The target is a DUF721 domain-containing protein from an unclassified Prevotella.

Target sequence: MKRSEAKSLGQIIDEAINMTGQADDFNAYRLSSLWPDVVGQAINRMTTRRYVDSNHIFHVYLTSAVVKNELSFNRTALVEALNKAVGSTVITDIKFH

Starting nanobody, numbered sequentially along the chain: QVQLQESGGGLEQAGDSLRLSCAASGLSSSYLAAGWFRQAPGKEREFVAYIRAIFGGTYYTNSVKGRFTISRDNAKNTVYLQMNSLKPEDTAVYYCARSFTLKDLPPEETYDYWGQGTQVTVSS

All structures and binding outcomes here were computed, not measured.

The first design combined A53T and I54V in the binder's CDR2. A53 had only grazed the target's E70 and N74, while I54 lay against E70, L71 and N74. The predicted effect was to strengthen binding, and this became the working design. T53 gained a hydrogen bond to N74, and V54 kept L71 and N74 but let go of E70. A hydroxyl suits an asparagine neighbour and may explain the gain, though neither mutation was tested alone.

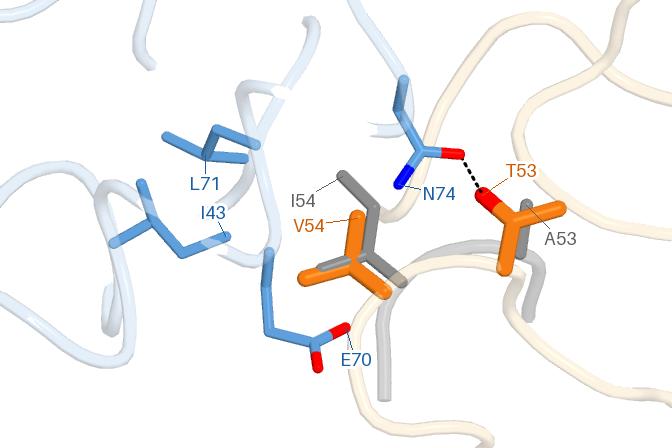
I54V and A53T near target I43, E70, L71 and N74, with old side chains gray, new ones orange and target residues blue. Only one of the repeated predictions is pictured each time, with dashes for its possible hydrogen bonds; the discussion ignores those that don't recur across predictions.

Next came K103R and P107S in CDR3. K103 had formed a salt bridge with the target's D37, and P107 had no lasting contact. Carrying both, the binder was predicted to bind worse, so the pair was dropped. R103 lay against D37 and hydrogen-bonded to its backbone, but the salt bridge was gone, a plausible cost. Elsewhere, binder F55 traded target V66 for I43, and binder T101 settled against target V38.

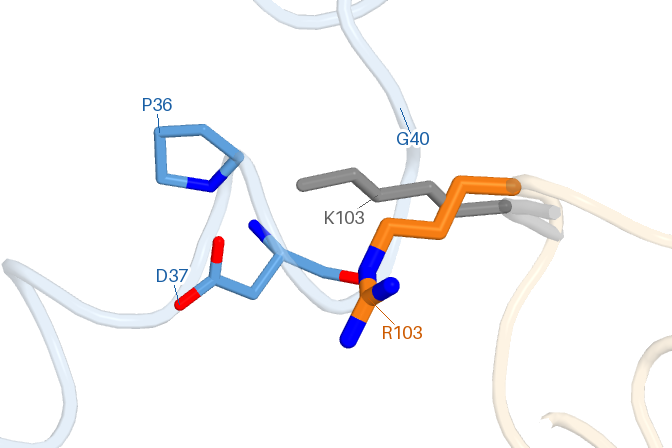
K103R beside target P36, D37 and G40.

F100G and T101I changed two CDR3 neighbours. F100 had rested on the target's E80 and A81, and T101 had hydrogen-bonded to the backbone of D37 and V38. For this variant, modelled binding deteriorated sharply, and no reliable pose emerged. Losing the ring, the hydroxyl or both could have been responsible.

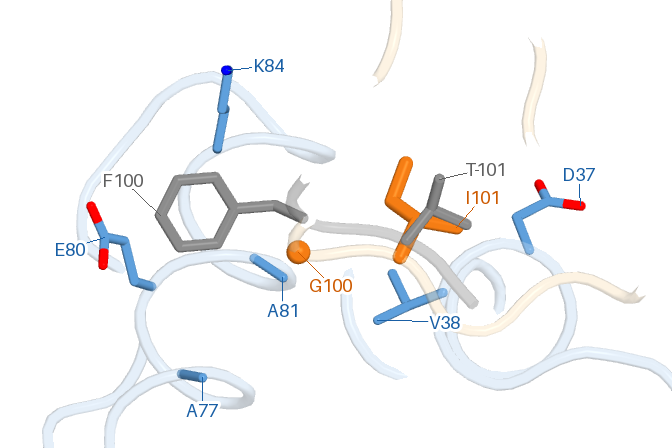
F100G and T101I with target D37, V38, E80, A81 and K84.

Of the binder residues changed by S29G, L102A and D104N, only L102 had steadily engaged the target, through a backbone hydrogen bond to V38 and packing against V39. The trio seemed to diminish predicted affinity greatly, leaving the binder's placement uncertain. Alanine can still make a backbone bond but offers V39 much less hydrophobic surface, so it was a reasonable suspect.

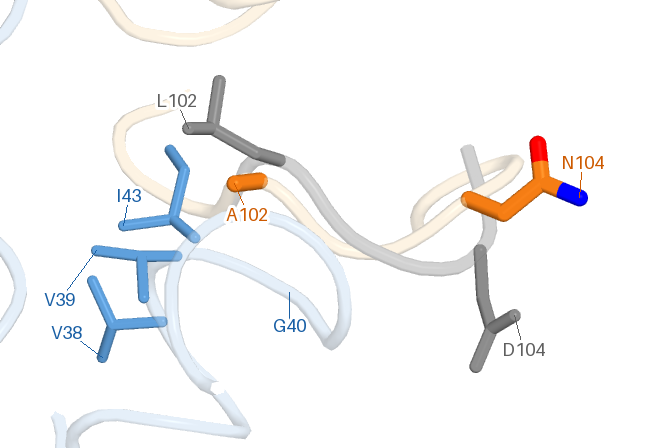
L102A and D104N near target V38, V39, G40 and I43.

S28A and L32I in CDR1 came with F100Y. S28 had hydrogen-bonded to the target's E80, L32 had covered A77 and L78, and F100 had met E80 and A81. With these introduced, the computed complex was far weaker and had no dependable geometry. All three faced one helix, where a lost hydrogen bond and altered packing may have added up.

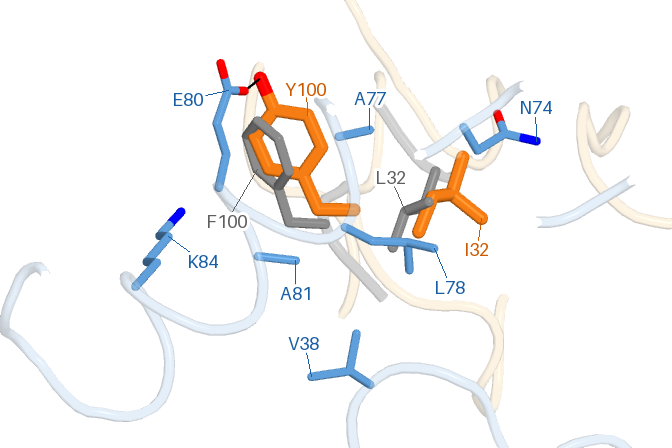
F100Y and L32I with target A77, L78, E80 and A81.

Another design carried V54D, F55L and T101S. V54 had touched the target's L71 and N74, F55 had sat on V66, V67 and E70, and T101 had held the backbone of D37 and V38. What these mutations did to predicted binding was weaken it severely. The pose was unresolved, but aspartate would put a charge beside hydrophobic L71 and acidic E70, and leucine would cover less surface than phenylalanine.

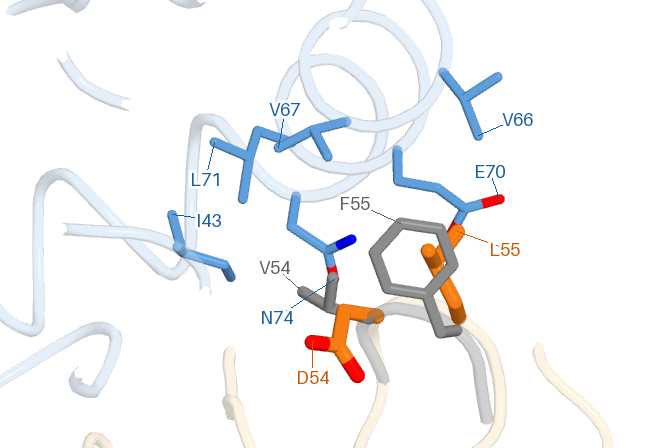
V54D and F55L, laid onto the earlier design's pose, near target V66, V67, E70, L71 and N74.

T101K was then tried alone, removing the threonine that bonded to the target backbone at D37 and V38. Carrying it, the binder was expected to bind far worse than the working design. K101 made a salt bridge with D37, while binder K103 stopped packing against that residue. In this background, the new charge pair apparently did not repay the lost contacts.

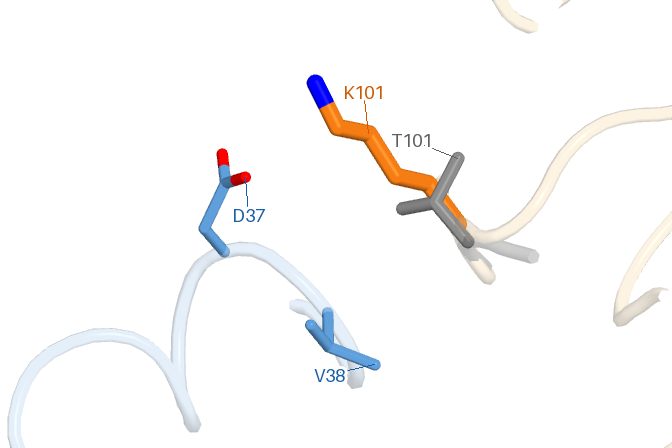
T101K beside target D37 and V38.

Y31H, T53Q and T101H altered all three CDRs. Y31 had only brushed the target's N74 and A77, whereas T53 had hydrogen-bonded to N74 and T101 to the backbone of D37 and V38. Binding deteriorated badly in the prediction, with no trustworthy pose. Larger side chains may not have reproduced the threonines' short-range bonds.

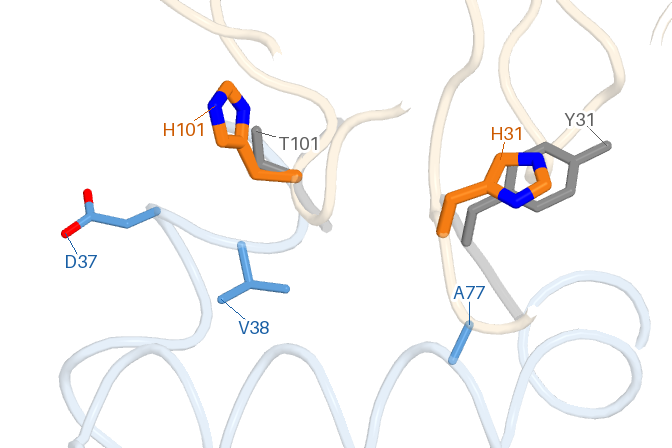
T101H and Y31H near target D37, V38 and A77.

T53N was paired with D112F. T53 had bonded to the target's N74, and D112 in CDR3 had formed a salt bridge with K84. The pair appeared to cut modelled affinity steeply, and the new contacts could not be read. Phenylalanine cannot supply a salt bridge, although the change at 53 may also have contributed.

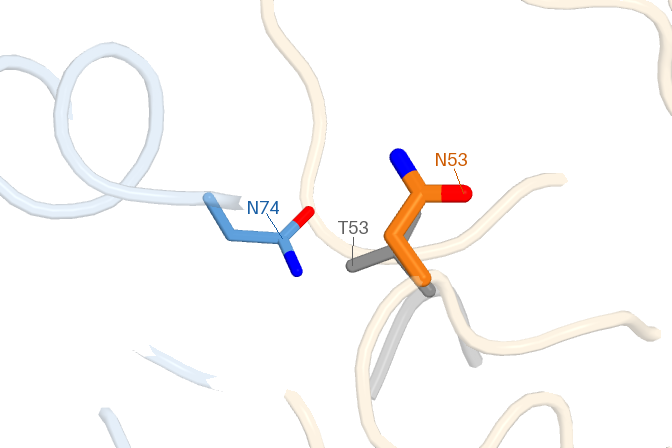
T53N beside target N74.

S28N and L102S replaced a hydrogen-bond partner of the target's E80 and the leucine lying along V38 and V39. When they were introduced, the predicted complex was much weaker and its arrangement unclear. As with alanine, serine at 102 would leave V39 poorly covered, but its effect could not be separated from that of S28N.

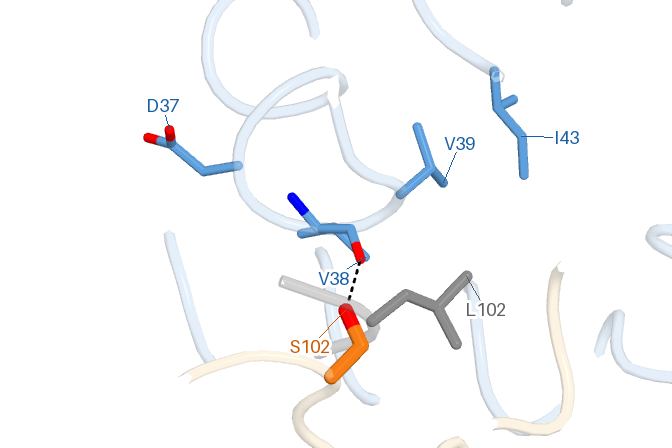
L102S with target D37, V38, V39 and I43.

Y31N, F55M and F100L each removed an aromatic ring. Y31 had been peripheral, while F55 had covered the target's V66, V67 and E70, and F100 had covered E80 and A81. Their computed effect was to weaken binding greatly, with no settled pose. Methionine and leucine are still hydrophobic, so ring size and shape may have mattered beyond greasiness alone.

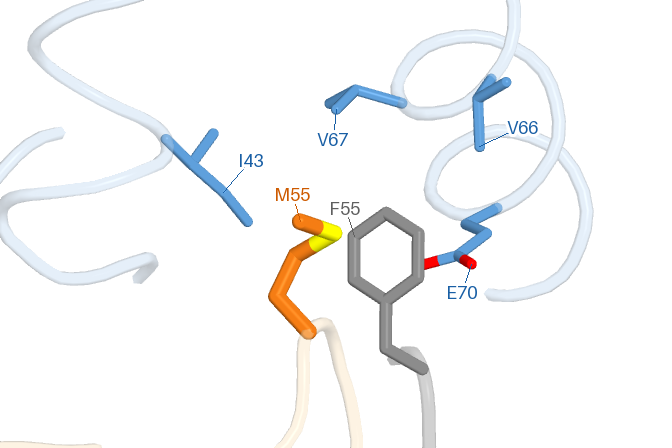
F55M near target I43, V66, V67 and E70.

F100D and T101Q changed the ring over the target's E80 and A81 and the threonine at D37 and V38. With them, the binder was modelled to bind far worse and could not be placed reliably. Aspartate would give up the ring's packing and might be repelled by E80, though glutamine could have shared the blame.

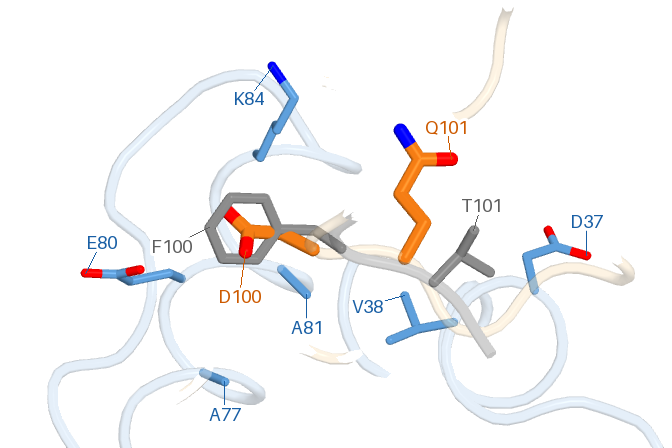
F100D and T101Q, laid onto the earlier design's pose, with target D37, V38, E80, A81 and K84.

G57S, T101K and P107S went onto a working design that still held only A53T and I54V. G57 in CDR2 and P107 had no persistent target contact, and T101 had bonded to the backbone of target D37 and V38. The combination seemed to enhance predicted affinity, and all three were carried forward. K101 only skimmed D37 and V38, neither serine engaged the target steadily, and binder V54 now reached target E70. These contacts did not explain the contrast with T101K alone. One or both serines may have changed how the loops sat.

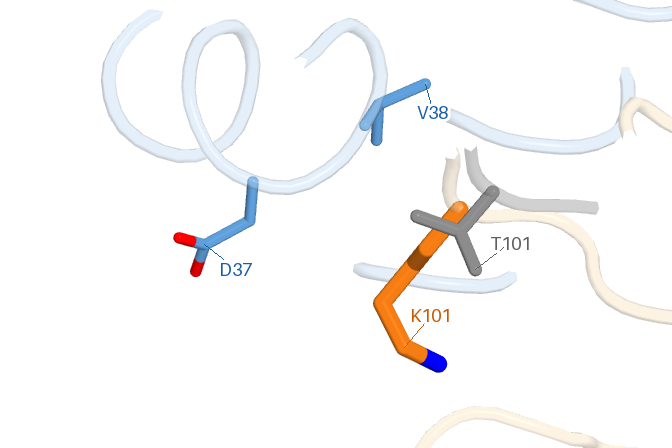
T101K near target D37 and V38.

F100E replaced a ring that now lay against the target's E80, A81 and K84. With it introduced, the computed complex was far weaker and lacked a credible pose, so F100 stayed. This single mutation isolated the position. Any attraction to K84 was presumably outweighed by lost packing or repulsion from E80.

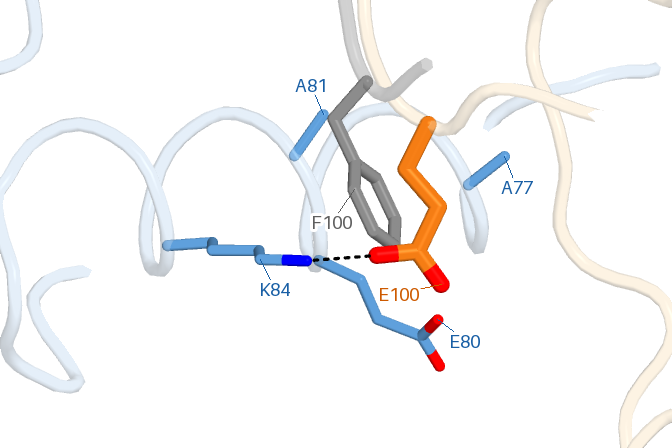
F100E with target A77, E80, A81 and K84.

K103R was tried by itself, replacing the lysine that lay against target D37 and formed a salt bridge with it. Its predicted effect was to strengthen binding, and it joined the working design. R103 kept those contacts, hydrogen-bonded to the D37 backbone and reached target G40. Binder K101 also gained a salt bridge to D37, while V54 lost target E70. Arginine's broad guanidinium group can serve several partners, but the earlier R103 design had lost the salt bridge. Both had S107, so the difference probably involved K101, S57 or both.

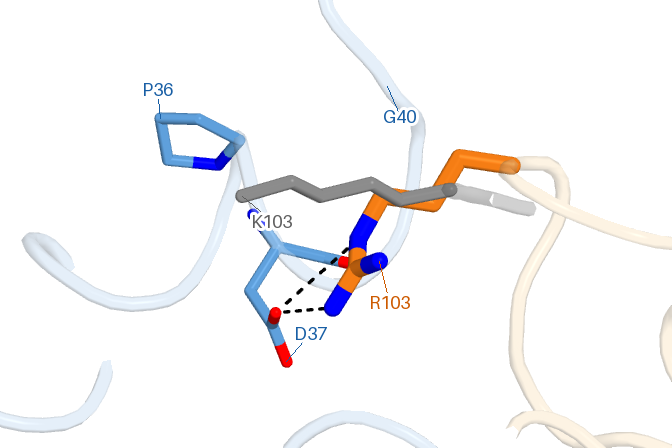
K103R near target P36, D37 and G40.

Y31H, L32M and F55L followed. Y31 had just skirted the target's A77, L32 had rested on A77 and L78, and F55 had covered V66, V67 and E70, with a backbone hydrogen bond to E70. For this variant, expected binding deteriorated heavily, and it was discarded. No clear pose remained, but reshaping both hydrophobic contacts was a likely cause.

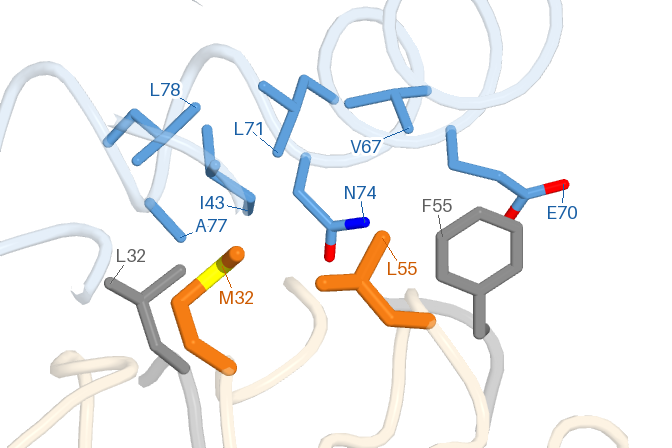
F55L and L32M with target V67, E70, L71, A77 and L78.

The best design overall carried A53T, I54V, G57S, T101K, K103R and P107S. It had a confidently modelled interface and was predicted to bind far better than the starting nanobody.

Final sequence: QVQLQESGGGLEQAGDSLRLSCAASGLSSSYLAAGWFRQAPGKEREFVAYIRTVFGSTYYTNSVKGRFTISRDNAKNTVYLQMNSLKPEDTAVYYCARSFKLRDLPSEETYDYWGQGTQVTVSS

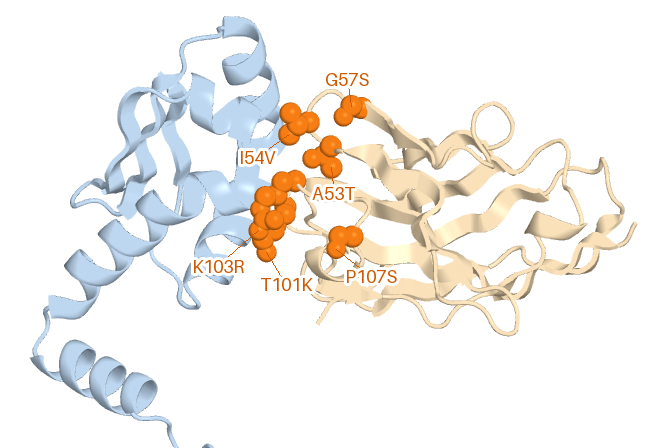
The whole final complex, with the target pale blue, the binder pale orange and side chains that differ from the start as orange spheres.

Against this target, the predictions favored hydrophobic packing edged with polar contacts. The binder's F100 lay on target E80, A81 and K84, F55 on V66, V67 and E70, L32 on A77 and L78, and L102 on V39, with its backbone bonded to V38. Compact binder residues T53 and V54 suited the surface around N74, serines at 28 and 30 bonded to E80, and acidic D112 paired with K84. Target D37 favored positive residues at binder positions 101 and 103, but only in context: K101 was accepted alongside S57 and S107, and R103 helped once all three were present.

The predictions argued against shrinking L102, replacing either phenylalanine, removing the charge at 112, or putting acids at 54 or 100, next to the target's glutamates. Of those warnings, only the one against an acid at 100 rested on a mutation tested alone.